# Side-chain replacements in a minibinder against SixA

The target was SixA, a phosphohistidine phosphatase from Pseudomonadota. The site considered here comprised a loop and strand near the C-terminus of the chain, together with a neighboring, largely helical surface.

Target sequence: MRLTLWRHGEAAHSRPDSERSLTEHGRRHVQASLDLYRSACHQGGLSLPTSCVHSPYMRTHQTASLIASDLGLPEIMAHDGLAPGHADYVAGEFLSDEPGHQLVVGHQPYLSQLIDVWCDTAAHTSLSPSGFAIIELTAPCRGGGELLHHAPEGYLL

Starting minibinder, 63 residues: LLIMGGFSDAEIEARARGNPEAERVFQEAVRIDESAGDDERLRREAHRLRLKALYILEKAAQQ

A model of the two together, with the target as the first chain:
């Protein structure tokens, strides 16, 4: 299956942490990064995502909603296994059972950990807010994936 | 001992017996290798498919 791992956009400093909303700058940065994302998929011969899963946190929900609206995805799904502080992201409980390209909107540091473990790399594949990576994942284990594209900052405004 | 994924093809095949999904994935890996020649991309794909077969077998053993 193919994955896009997308770090949520810039969020406001408010309480409780799970309810922090995207800033206006964060929304614009996600939208600008979508243009880069479409270009990267086109140039790489990669189909766009057909499904989306996100963390239950507000900032990931809002990021996923902006992306899904632009890509024409009918639904997005929250998954508790993508929340901060989950015990085992590498097992991939959030992964779709369907063949295709899944968009995953989540948090650091676990997104970089997934890339480094699945693609078996010591590069520390960084992601700033609205950064994304595209992976071909054959199995959710060490070395079971291949990194196809990496935009560590998305499209900086 | 230099075995891809820590298991030989004979070990993977033996473990896959009775698991149709793991057997299909393993046989696809073997088929790709037989046709790959010097194509390193196809060899890497075949290797990842062997890892997938082992992952399926590990998941089944935890049930």
């Amino acid at each position: 299956m193919r994955l896009t791992l997308w770090r949520h956009g810039e969020a406001a400093h408010s309480r409780p942490d799970s309810e922090r909303s995207l800033t206006e700058h964060g929304r614009r940065h996600v939208q600008a990064s979508l243009d880069l994302y479409r270009s990267a998929c086109h140039q790489g011969g990669l189909s766009l995502p057909t499904s989306c899963v996100h963390s239950p946190y507000m900032r990931t929900h809002q990021t996923a909603s902006l992306i899904a609206s632009d890509l024409g995805l009918p639904e997005i799904m929250a998954h508790d296994g993508l929340a901060p502080g989950h015990a085992d992201y590498v097992a991939g409980e959030f992964l779709s059972d369907e063949p295709g390209h899944q968009l995953v909107v989540g948090h650091q540091p676990y997104l970089s950990q997934l890339i480094d473990v699945w693609c078996d790399t010591a590069a520390h594949t960084s992601l700033s807010p609205s950064g994304f990576a595209i992976i071909e994942l054959t199995a959710p284990c060490r070395g079971g994936g291949e990194l196809l594209h990496h935009a560590p900052e998305g499209y900086l405004l | 001992l230099l075995i891809m994924g820590g298991f030989s093809d004979a070990e993977i095949e033996a473990r896959a017996r009775g698991n149709p999904e793991a057997e299909r994935v393993f046989q696809e890996a073997v088929r790709i290798d037989e046709s790959a020649g010097d194509d390193e991309r196809l060899r890497r794909e075949a290797h990842r498919l062997r890892l997938k077969a082992l992952y399926i077998l590990e998941k089944a053993a935890q049930q």

All structures and effects on binding were computed with a model, and none was measured. Each step altered the running best and was compared with it. Replacements always refer to the binder.

## Step 1: D33T

D33, in the binder's second helix, was replaced by threonine. The starting design had no reliable placement on SixA, so no contacts could be assigned to the aspartate. The variant ranked about level with the start and was not kept. T33 made no persistent contact with the target.

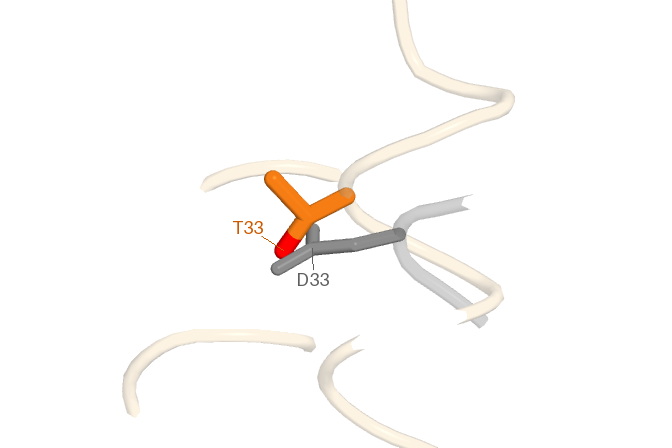
D33T, with the old side chain in gray and the new in orange; target residues, blue in close-ups, are too distant to appear here. Only one of the repeated predictions is pictured each time, with dashes for its possible hydrogen bonds; some don't hold up in repeat predictions, and the text doesn't count them.

## Step 2: M4F

Phenylalanine replaced M4 in the binder's N-terminal loop, whose contacts were likewise undefined. This design scored above the start and became the running best. It adopted a defined pose in which F4 packed against target C141, suggesting that the broad, rigid ring helped to seat the loop.

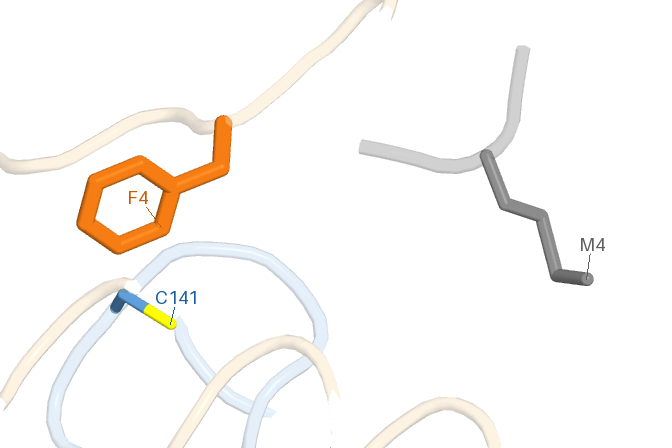
M4F beside target C141, with the old binder superimposed on the new pose.

## Step 3: L1M

The binder's first residue, L1, which rested against target V90 and V117, became methionine. The variant ranked far worse than the running best and could no longer be placed with confidence. Both side chains are hydrophobic, and the contacts did not explain so large an effect.

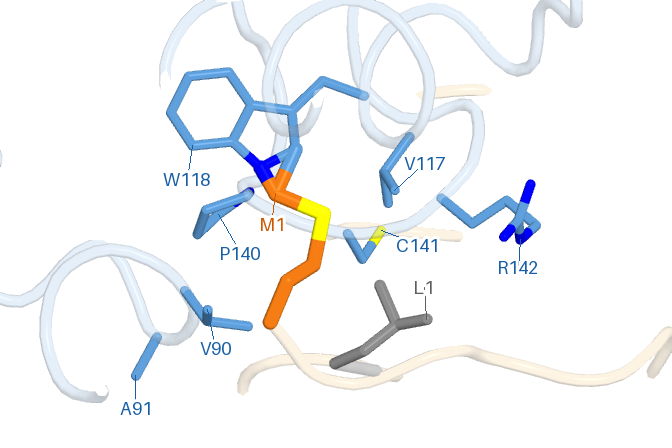
L1M among target residues including V90, A91, V117 and W118.

## Step 4: L49A

L49, in the binder's third helix, only grazed target T138 and was shortened to alanine. The replacement was predicted to weaken binding. A49 retained the same marginal contact, so the cost may have arisen from lost packing within the binder.

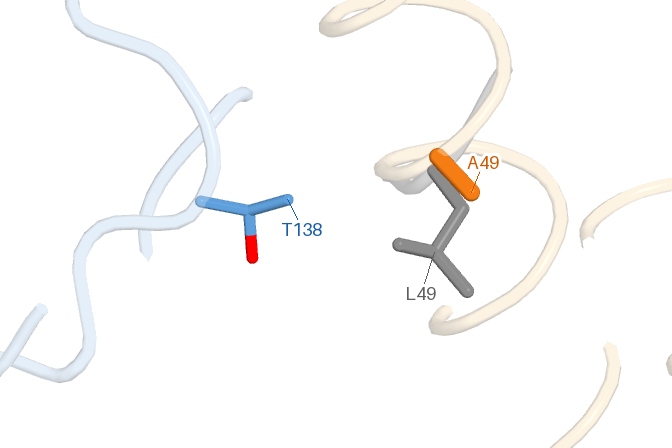
L49A near target T138.

## Step 5: L2R

Arginine replaced binder L2, which packed against target C141 and shared a backbone-to-backbone hydrogen bond with target R142. The design scored below the running best. R2 merely brushed these residues, and the hydrogen bond was lost. A long, charged side chain probably suited the cysteine surface poorly, especially beside another arginine.

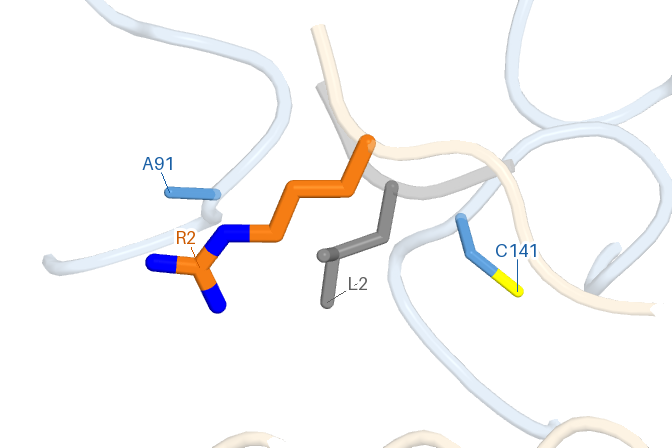
L2R with target A91 and C141.

## Step 6: L2V/K52Q

Binder L2, the partner of target C141 and R142, became valine, while K52, which lay against target T138 from the third helix, became glutamine. Together they were computed to be strongly unfavorable, and no dependable pose remained. Branching near the backbone may have disturbed the loop, or the lysine may have been needed; the two effects could not be separated.

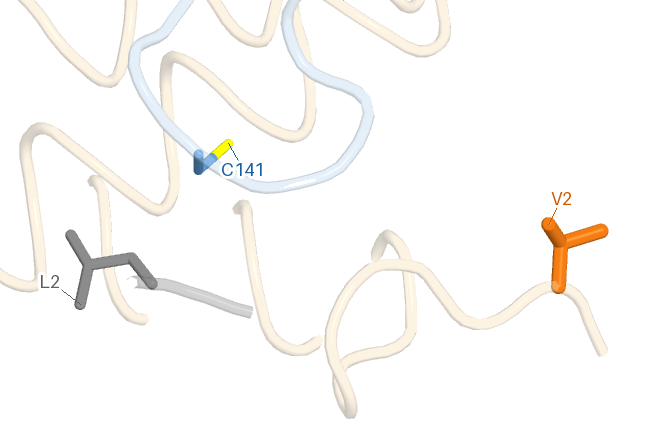
L2V near target C141, with the variant superimposed on the earlier design's pose.

## Step 7: I3D

Aspartate took the place of I3, a binder loop residue that packed against target R142. The variant ranked far better and was carried forward, adding I3D to M4F. D3 preserved the packing and formed a salt bridge with R142, while binder L1 gained contact with target L114. Giving the positively charged arginine an acidic partner was the likeliest source of the gain.

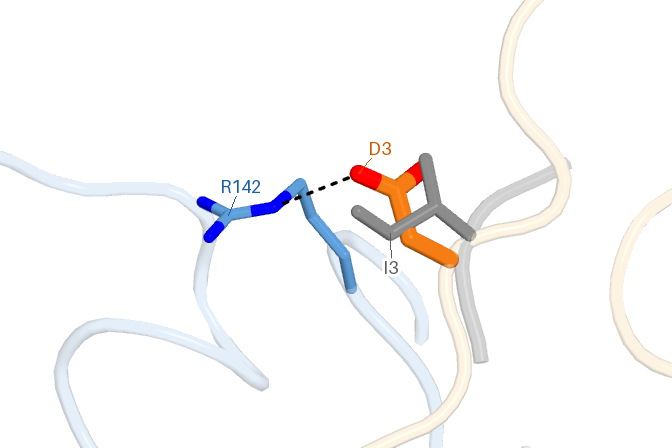
I3D beside target R142.

## Step 8: L2A

Binder L2, still packed on target C141 and hydrogen-bonded to R142, was reduced to alanine. This was predicted to weaken binding. The backbone hydrogen bond survived, but the C141 packing disappeared, and a new contact between binder K52 and target A139 did not compensate. The leucine side chain therefore appeared to contribute in its own right.

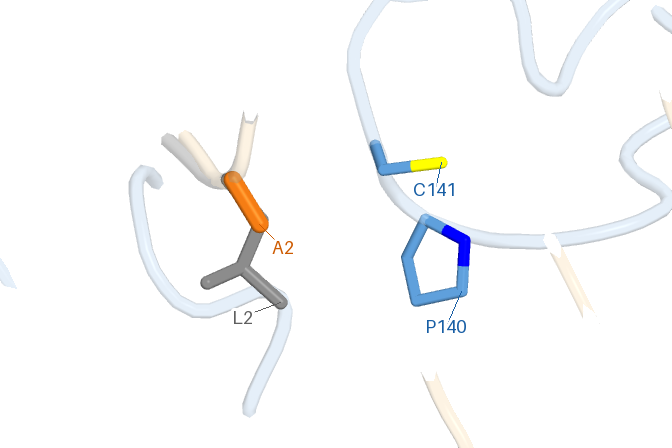
L2A with target P140 and C141.

## Step 9: L1N

Asparagine was substituted for binder L1, which now touched target A91, L114 and V117. The variant ranked worse. N1 retained only the V117 contact, possibly because its polar amide was poorly accommodated on this nonpolar patch.

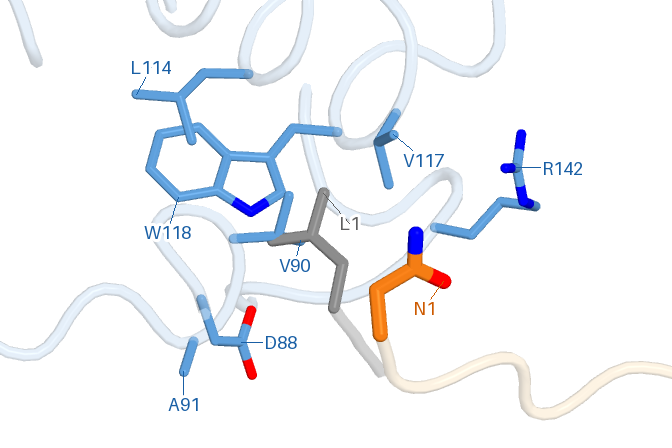
L1N among target residues including A91, L114 and V117.

## Step 10: L1K

The same leucine, with its contacts to target A91, L114 and V117, was next changed to lysine. The replacement was computed to be unfavorable. K1 had no lasting contact with the target, consistent with a charged side chain preferring solvent to a hydrophobic surface.

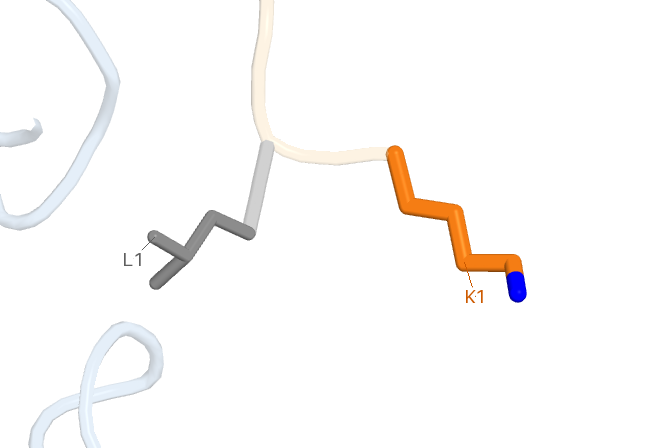
L1K, with the old binder superimposed on the new pose and no target residue near enough to be shown.

## Step 11: L49M

Methionine replaced binder L49, at the edge of contact with target T138. The ranking was essentially unchanged, and leucine was retained. M49 touched T138 just as lightly. Taken with L49A, this suggested that nonpolar bulk was useful here, perhaps to support the helix, while its exact shape mattered less.

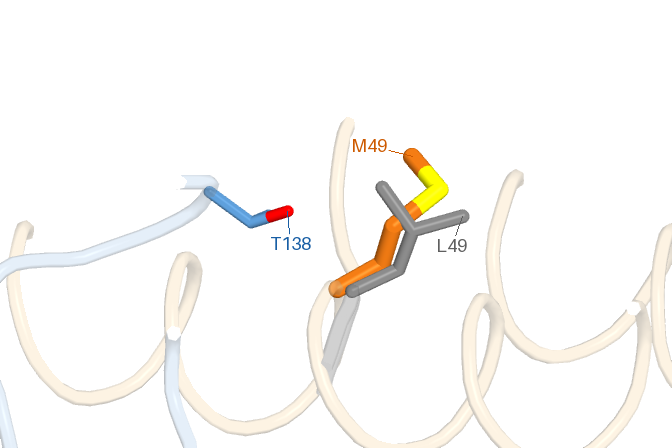
L49M near target T138.

## Step 12: F4L

Binder F4, which lay against target C141, was exchanged for leucine. The design scored far below the running best. L4 still packed on C141, so the contact alone did not account for the difference. Since methionine had also ranked below phenylalanine, the size or flat face of the aromatic ring was probably important.

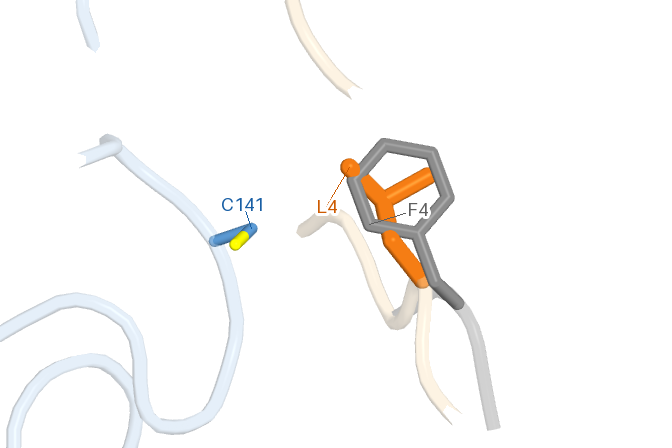
F4L beside target C141.

## Step 13: D33T/E58Y

Two acidic binder residues with no stable target contacts were replaced together: D33 in the second helix by threonine, and E58 in the third by tyrosine. The pair was predicted to strengthen binding and joined the running best. Neither new residue engaged the target consistently, leaving the gain unexplained by contacts. D33T had been neutral alone, but in a design lacking a defined pose, so the credit could not be assigned to E58Y.

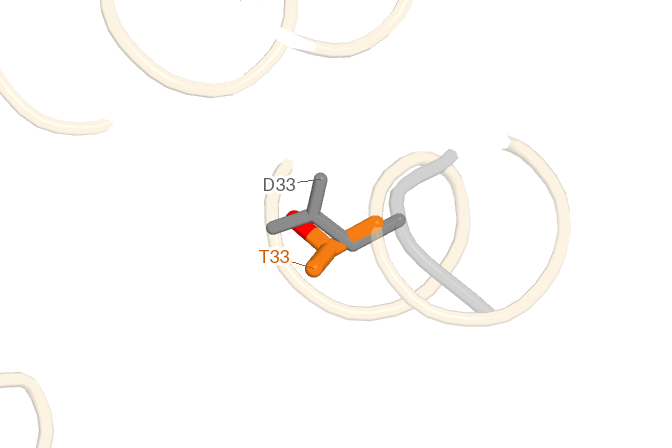
D33T, with no target residue close enough to be drawn.

## Step 14: L1S

Serine replaced binder L1, which packed against target L114 and V117 in the running best. The variant scored about the same and was not adopted. S1 only skimmed target D88 and V117, so hydrophobic packing here was apparently dispensable in this design. Serine's small size may have spared it the penalties of methionine, asparagine and lysine, although those were tested in earlier backgrounds.

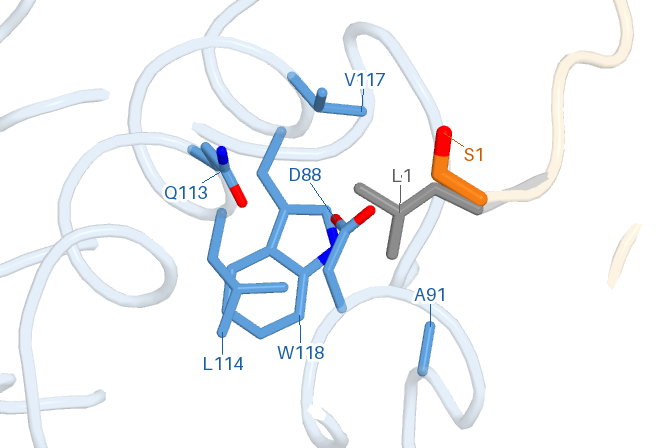
L1S among target residues including D88, L114 and V117.

## Step 15: G5H

G5, a binder loop residue without a regular target partner, became histidine. Predicted binding hardly changed, and glycine stayed. H5 also formed no sustained contact, suggesting that this position had room for a side chain but offered it little to engage.

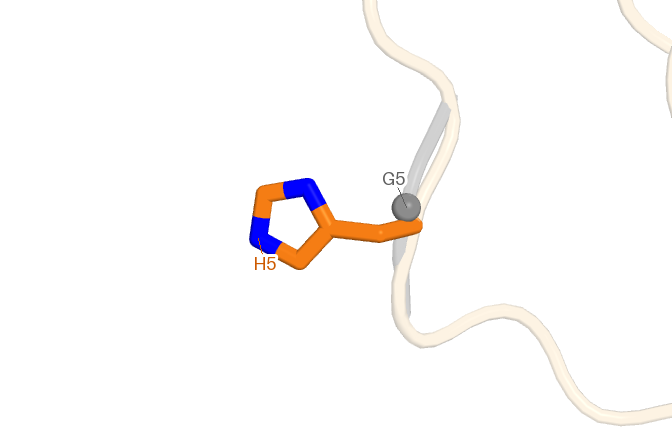
G5H, with no target residue within drawing range.

## Step 16: L51V

L51, which packed from the binder's third helix against target C141 and G143, was shortened to valine. The design ranked worse and was set aside. V51 kept C141 but lost G143, and binder L1 lost target L114. Elsewhere, binder R44 gained packing and a salt bridge with target E146, and binder R48 gained a hydrogen bond to target T138. The shorter side chain may have let the binder shift, with the new polar contacts failing to offset the lost packing.

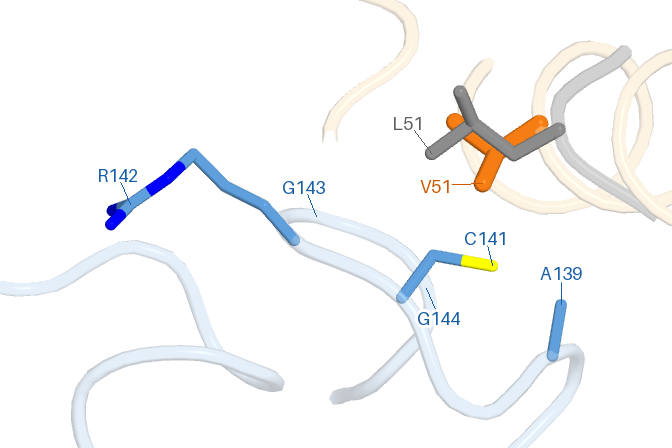
L51V with target residues including C141, R142 and G143.

## The M4F/I3D/D33T/E58Y design

The overall best design was that of step 13, which ranked far better than the start and had a confidently predicted interface.

Final sequence: LLDFGGFSDAEIEARARGNPEAERVFQEAVRITESAGDDERLRREAHRLRLKALYILYKAAQQ

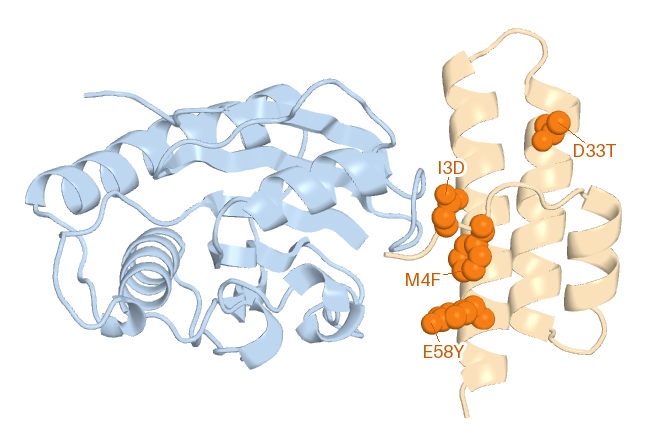
The final complex, with the target in pale blue, the binder in pale orange and side chains differing from the start as orange spheres.

The predictions favored a binder that gripped the target loop around C141 and R142 with both its N-terminal segment and its third helix. In the N-terminal segment, they favored leucine at position 2, packed on C141 with its backbone bonded to R142; an acidic residue at position 3, paired with R142; and an aromatic ring at position 4, also against C141.

In the helix, leucine was preferred at position 51, where it reached target C141 and G143, and a sizeable nonpolar residue at position 49. Binder R48 lay against target T138, G144 and G145 and formed a salt bridge with E146, while binder K52 and Y55 covered target T138 and P140, respectively. None of these last binder residues was varied alone, so their requirements remained open.

The predictions disfavored alanine or arginine at position 2, loss of the ring at position 4, and shorter side chains at positions 49 and 51. At position 1, beside target L114 and V117, they accepted leucine or serine but weighed against methionine, asparagine and lysine.